Side-chain edits in a minibinder designed against a MoaD-related protein

The target was the molybdopterin cofactor biosynthesis MoaD-related C-terminal domain-containing protein from unclassified Chloroflexota.

Target sequence: MFQHIYELRSMPLWLLQIYLEEVNGILQENGWYIGPGWRAKIEKMNDFHIGSLSVGQVRLEWWGDEVANKEILPKLEQKMIRAGG

Starting binder sequence: MEEYIRRAKAIVDRYGADPRRANREFERLLDELLRVNGAGLPETQAQAAFLRIIFNSYMDSWLEANQ

All structures and binding effects came from building and evaluating computer models of the interface, and none was measured.

1. The first variant combined E27R, D31L, I53R and N56M. In the starting binder, Glu27 hydrogen-bonded to target Tyr19 and Arg82, Asp31 formed a salt bridge with Arg82, Ile53 rested on target Leu53, and Asn56 met target Pro12 and the Ser10 backbone. Predicted binding was greatly reduced, and the starting sequence remained the working design. No reliable binding pose emerged. Removing both acids near target Arg82 and adding a positive charge may have contributed.

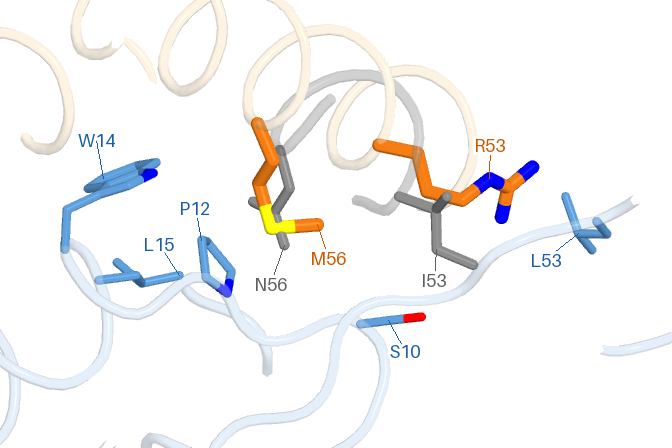
Binder edits N56M and I53R near target Ser10, Pro12 and Leu53, with old side chains in gray, new ones in orange and target residues in blue. Throughout, dashed lines are the polar contacts of just the one model drawn; the description keeps to bonds found in a majority of the models.

2. The edit I53L replaced the helix 3 isoleucine that lay against target Leu53. Predicted binding was essentially unchanged, and the edit was not kept. The leucine touched target Ile50 and Val55 instead, apparently trading one hydrophobic contact for others of similar value.

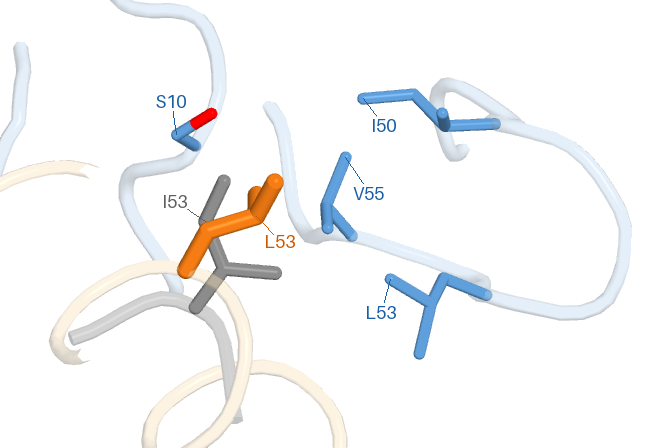
Binder edit I53L beside target Ile50, Leu53 and Val55.

3. E27Y, D31E, R52L and N56W altered both acids facing target Arg82, the arginine resting on target Ala83, and the asparagine bonded to the target's Ser10 backbone. This variant ranked far lower than the working design. It could not be placed on the target with confidence, so no contacts showed which edit mattered.

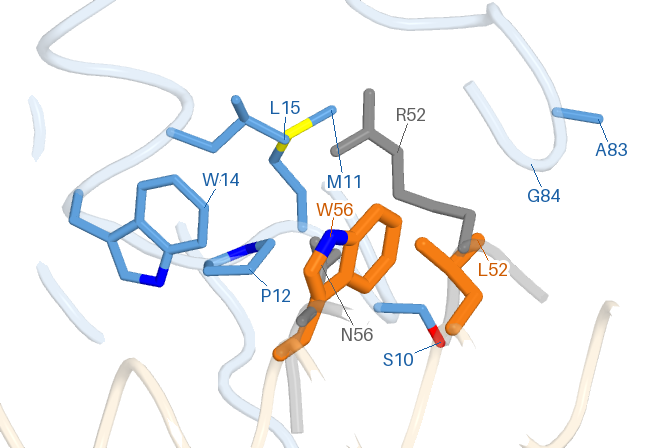
Binder edits N56W and R52L near target Ser10, Pro12 and Ala83.

4. L30Y and D60W put aromatic rings in place of binder Leu30, which grazed target Arg82, and Asp60, which hydrogen-bonded to target Trp14. The pair was predicted to impair binding. Tyr30 lay against Arg82, Trp60 met target Lys44, and binder Arg52 and Asn56 gained hydrogen bonds to the target backbone. Losing the bond to Trp14 may have outweighed these gains, although neither edit was tested alone.

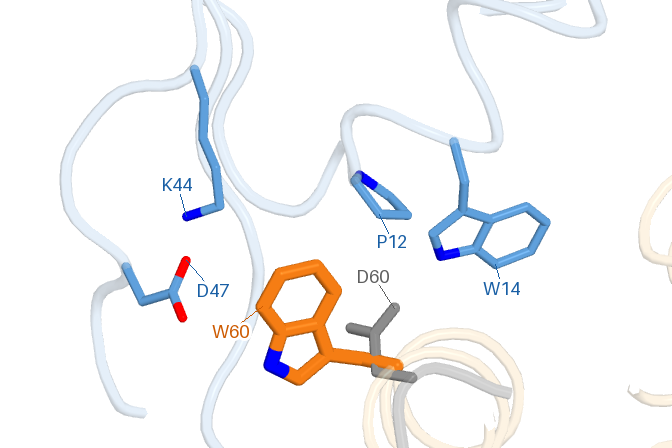
Binder edit D60W with target Trp14 and Lys44.

5. D31E lengthened the acid paired with target Arg82, while M59Y replaced a methionine lying on target Trp14. Predicted binding fell sharply, and the model found no dependable pose. A rigid ring may fit Trp14 less well than flexible methionine, but the longer acid could equally have been responsible.

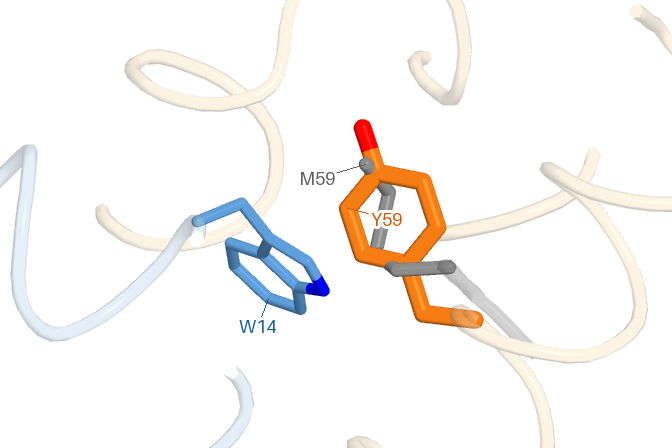
Binder edit M59Y beside target Trp14.

6. S57D introduced an acid where the binder's serine only brushed target Leu53. The variant ranked about level with the working design and was not adopted. Asp57 made no persistent target contact, consistent with a neutral edit, while binder Glu27 lay near the like-charged target Glu22.

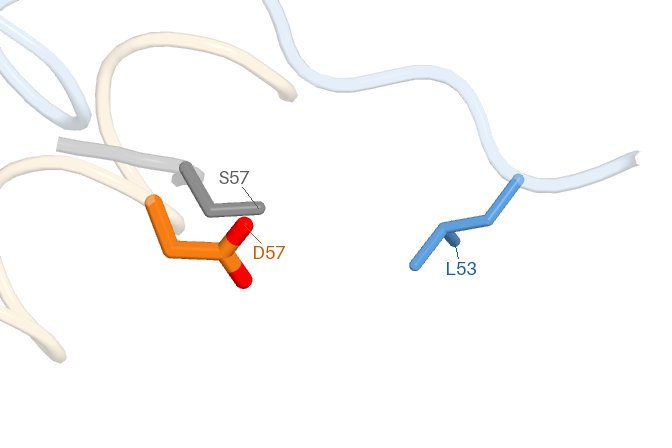
Binder edit S57D beside target Leu53.

7. N56M, now alone, replaced the asparagine that touched target Pro12 and hydrogen-bonded to the Ser10 backbone. Predicted binding was reduced. Met56 contacted target Pro12 and Ala83 but lacked the hydrogen bond, suggesting that the polar amide was useful here. Other shifts may also have counted: binder Glu27 lost its bond to target Tyr19, and binder Arg52 bonded to the backbone of target Arg82, bringing like charges close.

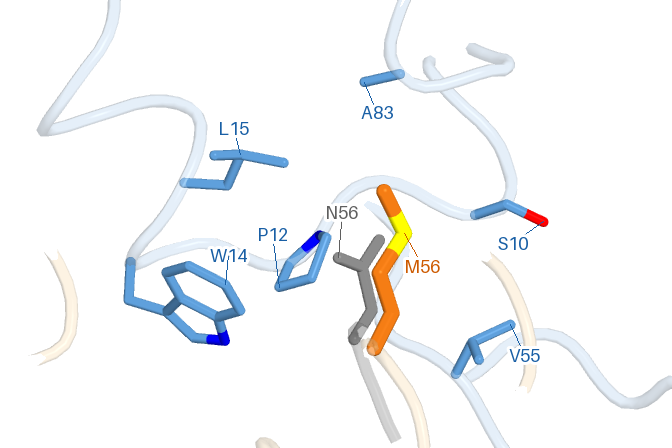
Binder edit N56M near target Ser10, Pro12 and Ala83.

8. N23M exchanged the helix 2 asparagine resting on target Leu15 for a longer, nonpolar residue. This single edit was predicted to impair binding severely. With no reliable pose, contacts could not explain the loss, though the site may have little room for a larger side chain.

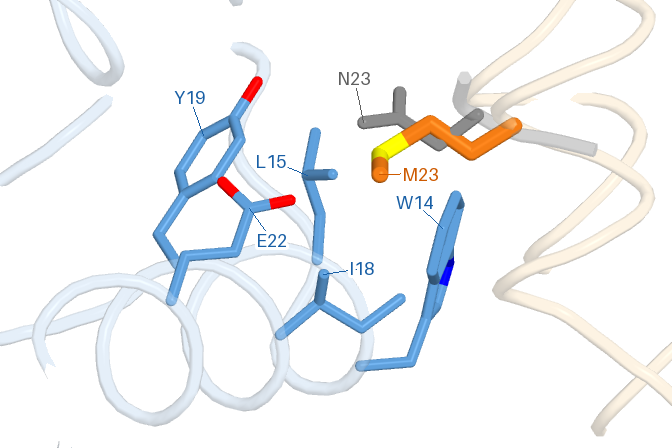
Binder edit N23M near target Leu15, Ile18 and Tyr19.

9. R20Y, N23F, D31E and R52W were made together. Binder Arg20 had touched target Ile18 and paired with Glu21, while the other three residues had met target Leu15, Arg82 and Ala83, respectively. The variant ranked far lower, and its position on the target was uncertain. Three new aromatic rings may have crowded the interface.

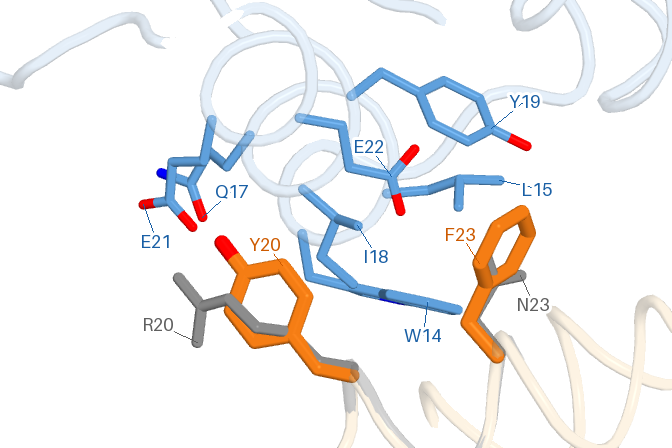
Binder edits R20Y and N23F, overlaid on the earlier design's pose, near target Leu15, Ile18 and Glu21.

10. S57D was paired with D60S, changing the serine that skimmed target Leu53 and the aspartate bonded to target Trp14. Predicted binding was improved, and this variant became the working design. Ser60 kept the hydrogen bond to Trp14, while binder Asp57 and Ile54 both settled against target Leu53. Since S57D alone had been neutral, the gain probably arose from D60S or from the combination, in which the smaller serine may have let helix 3 sit closer.

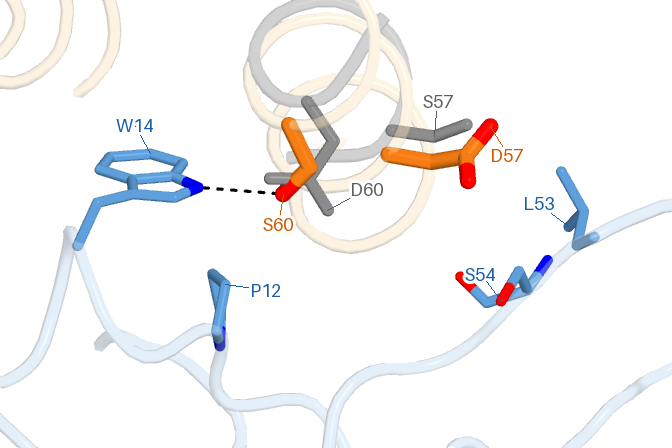
Binder edits D60S and S57D with target Trp14, Leu53 and Ser54.

11. R20A, E27D, I53L and Y58R spanned helices 2 and 3. In the working design, Arg20 paired with target Glu21, Glu27 bonded to target Tyr19 and Arg82, Ile53 lightly touched target Ser10, Leu53 and Val55, and Tyr58 had no stable target partner. The variant ranked higher, and all four edits were carried forward. Ala20 met target Ile18, Asp27 retained a backbone hydrogen bond with Arg82, binder Leu53 lay against Val55, and Arg58 made no lasting contact. Closer nonpolar packing may have offset the loss of the Glu21 salt bridge and of the bonds from binder positions 27 and 52 to Tyr19, but no single edit could be credited.

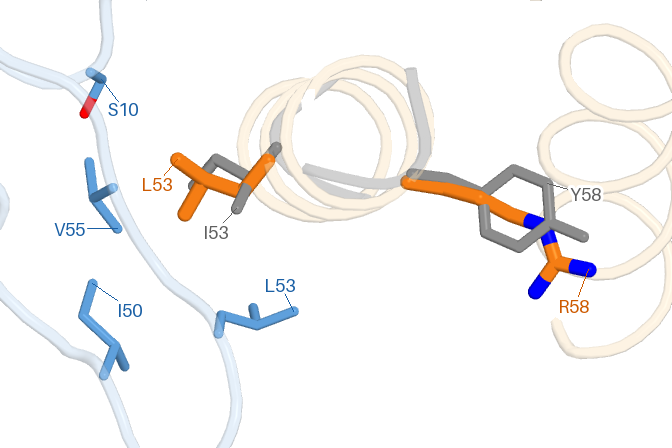
Binder edits I53L and Y58R, shown with target Ile50, Leu53 and Val55.

12. S61K lengthened a helix 3 residue that had no consistent contact with the target. The edit was predicted to improve binding and joined the working design. Lys61 hydrogen-bonded to the backbone of target Ser52, probably because its long side chain could span a gap that serine could not.

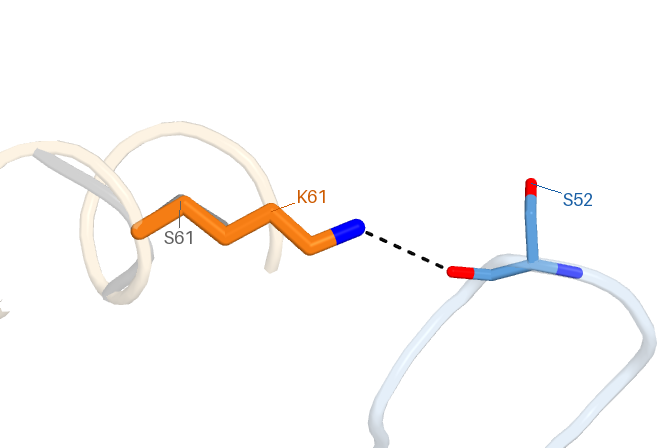
Binder edit S61K beside target Ser52.

13. R52F and L53F substituted phenylalanine for the binder residues resting on target Ala83 and Val55, respectively. The result ranked far below the working design. Both rings kept those partners, with Phe52 adding target Leu15 and Phe53 adding target Ser10 and Ile50, but binder Ala20 lost contact with target Ile18. The extra bulk may have shifted the binder, gaining local contacts at the expense of overall fit.

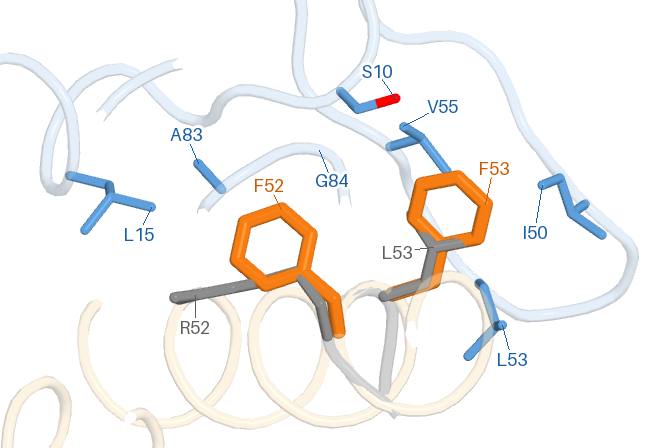
Binder edits R52F and L53F among target Leu15, Ile50, Val55 and Ala83.

14. This variant carried D27P, L30E, L53M and K61M. Beforehand, binder Asp27 held target Arg82 through a salt bridge and a backbone hydrogen bond, Leu30 grazed the same arginine, binder Leu53 met target Val55, and Lys61 bonded to target Ser52. A large reduction in predicted binding followed. Glu30 formed a salt bridge with Arg82, but Pro27, Met53 and Met61 had no persistent target contacts. The new ion pair presumably could not repay those losses, and proline may also have disturbed helix 2.

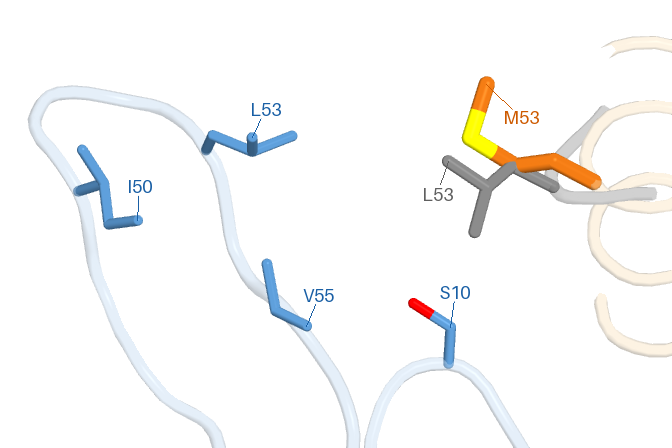
Binder edit L53M near target Ile50, Leu53 and Val55.

15. N23L, L30V, F50Y and D57N were introduced together. Binder Asn23 had rested on target Leu15, Leu30 and Phe50 had brushed target Arg82 and Leu53, respectively, and Asp57 had touched target Leu53 while bonding to the Ser54 backbone. The combination was predicted to impair binding greatly. Asn57 preserved the aspartate's contacts, Val30 remained marginal, Tyr50 had no steady partner, and binder Arg52 engaged Arg82. Leu23 added a contact with target Ile18 as binder Ala20 lost its own, hinting at crowding, although the contacts did not clearly explain so large a drop.

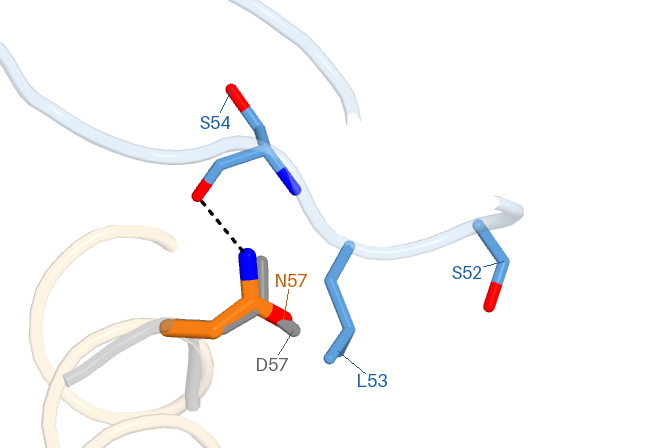
Binder edit D57N beside target Ser52, Leu53 and Ser54.

16. P19E replaced a helix 2 proline that only skimmed target Trp14 and Ile18. The variant ranked far lower and yielded no trustworthy pose. Proline may have helped shape the helix, or a charge may have been poorly tolerated beside these nonpolar residues.

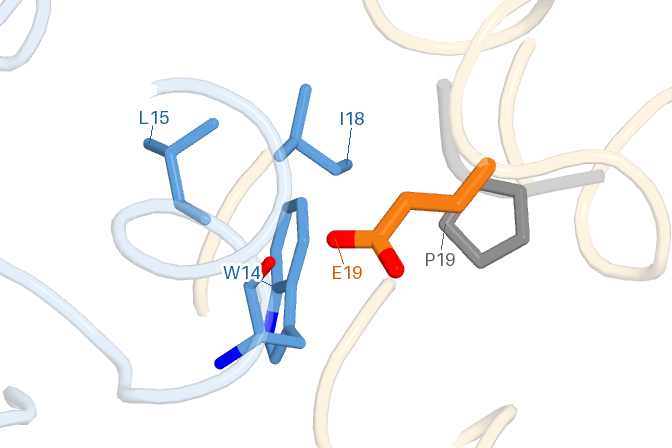
Binder edit P19E, overlaid on the earlier design's pose, near target Trp14, Leu15 and Ile18.

The best design overall was variant 12, which carried R20A, E27D, I53L, S57D, Y58R, D60S and S61K. It ranked far higher than the starting binder, and its interface was predicted with confidence.

Final binder sequence: MEEYIRRAKAIVDRYGADPARANREFDRLLDELLRVNGAGLPETQAQAAFLRLIFNDRMSKWLEANQ

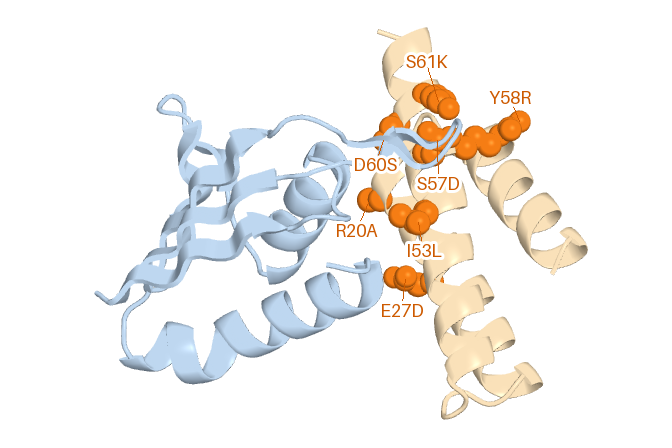
The whole final complex, with the target in pale blue, the binder in pale orange and side chains that differ from the start as orange spheres.

The predictions favored an interface carried by two binder helices. On helix 2, they favored compact residues against the target's nonpolar surface, with Ala20 on Ile18, Asn23 on Leu15 and Pro19 retained nearby, together with aspartates at positions 27 and 31 to pair with target Arg82.

On helix 3, the favored packing placed binder Arg52 on target Ala83 and aliphatic side chains on hydrophobic partners: binder Leu53 on target Val55, Ile54 on target Leu53, and Met59 and Leu63 on target Trp14. Polar residues completed this face, with Asn56 against target Pro12 and Trp14, a small hydrogen-bonding Ser60 beside Trp14, and Asp57 and Lys61 bonding to the target backbone at Ser54 and Ser52. Only Lys61 was isolated as a predicted gain.

Single edits argued against methionine at binder positions 23 and 56 and glutamate at 19. Less directly, combined edits argued against removing the acids at 27 and 31 or placing aromatic rings at 52, 53, 59 and 60. Overall, the predictions favored close fit and well-placed polar groups over added hydrophobic bulk.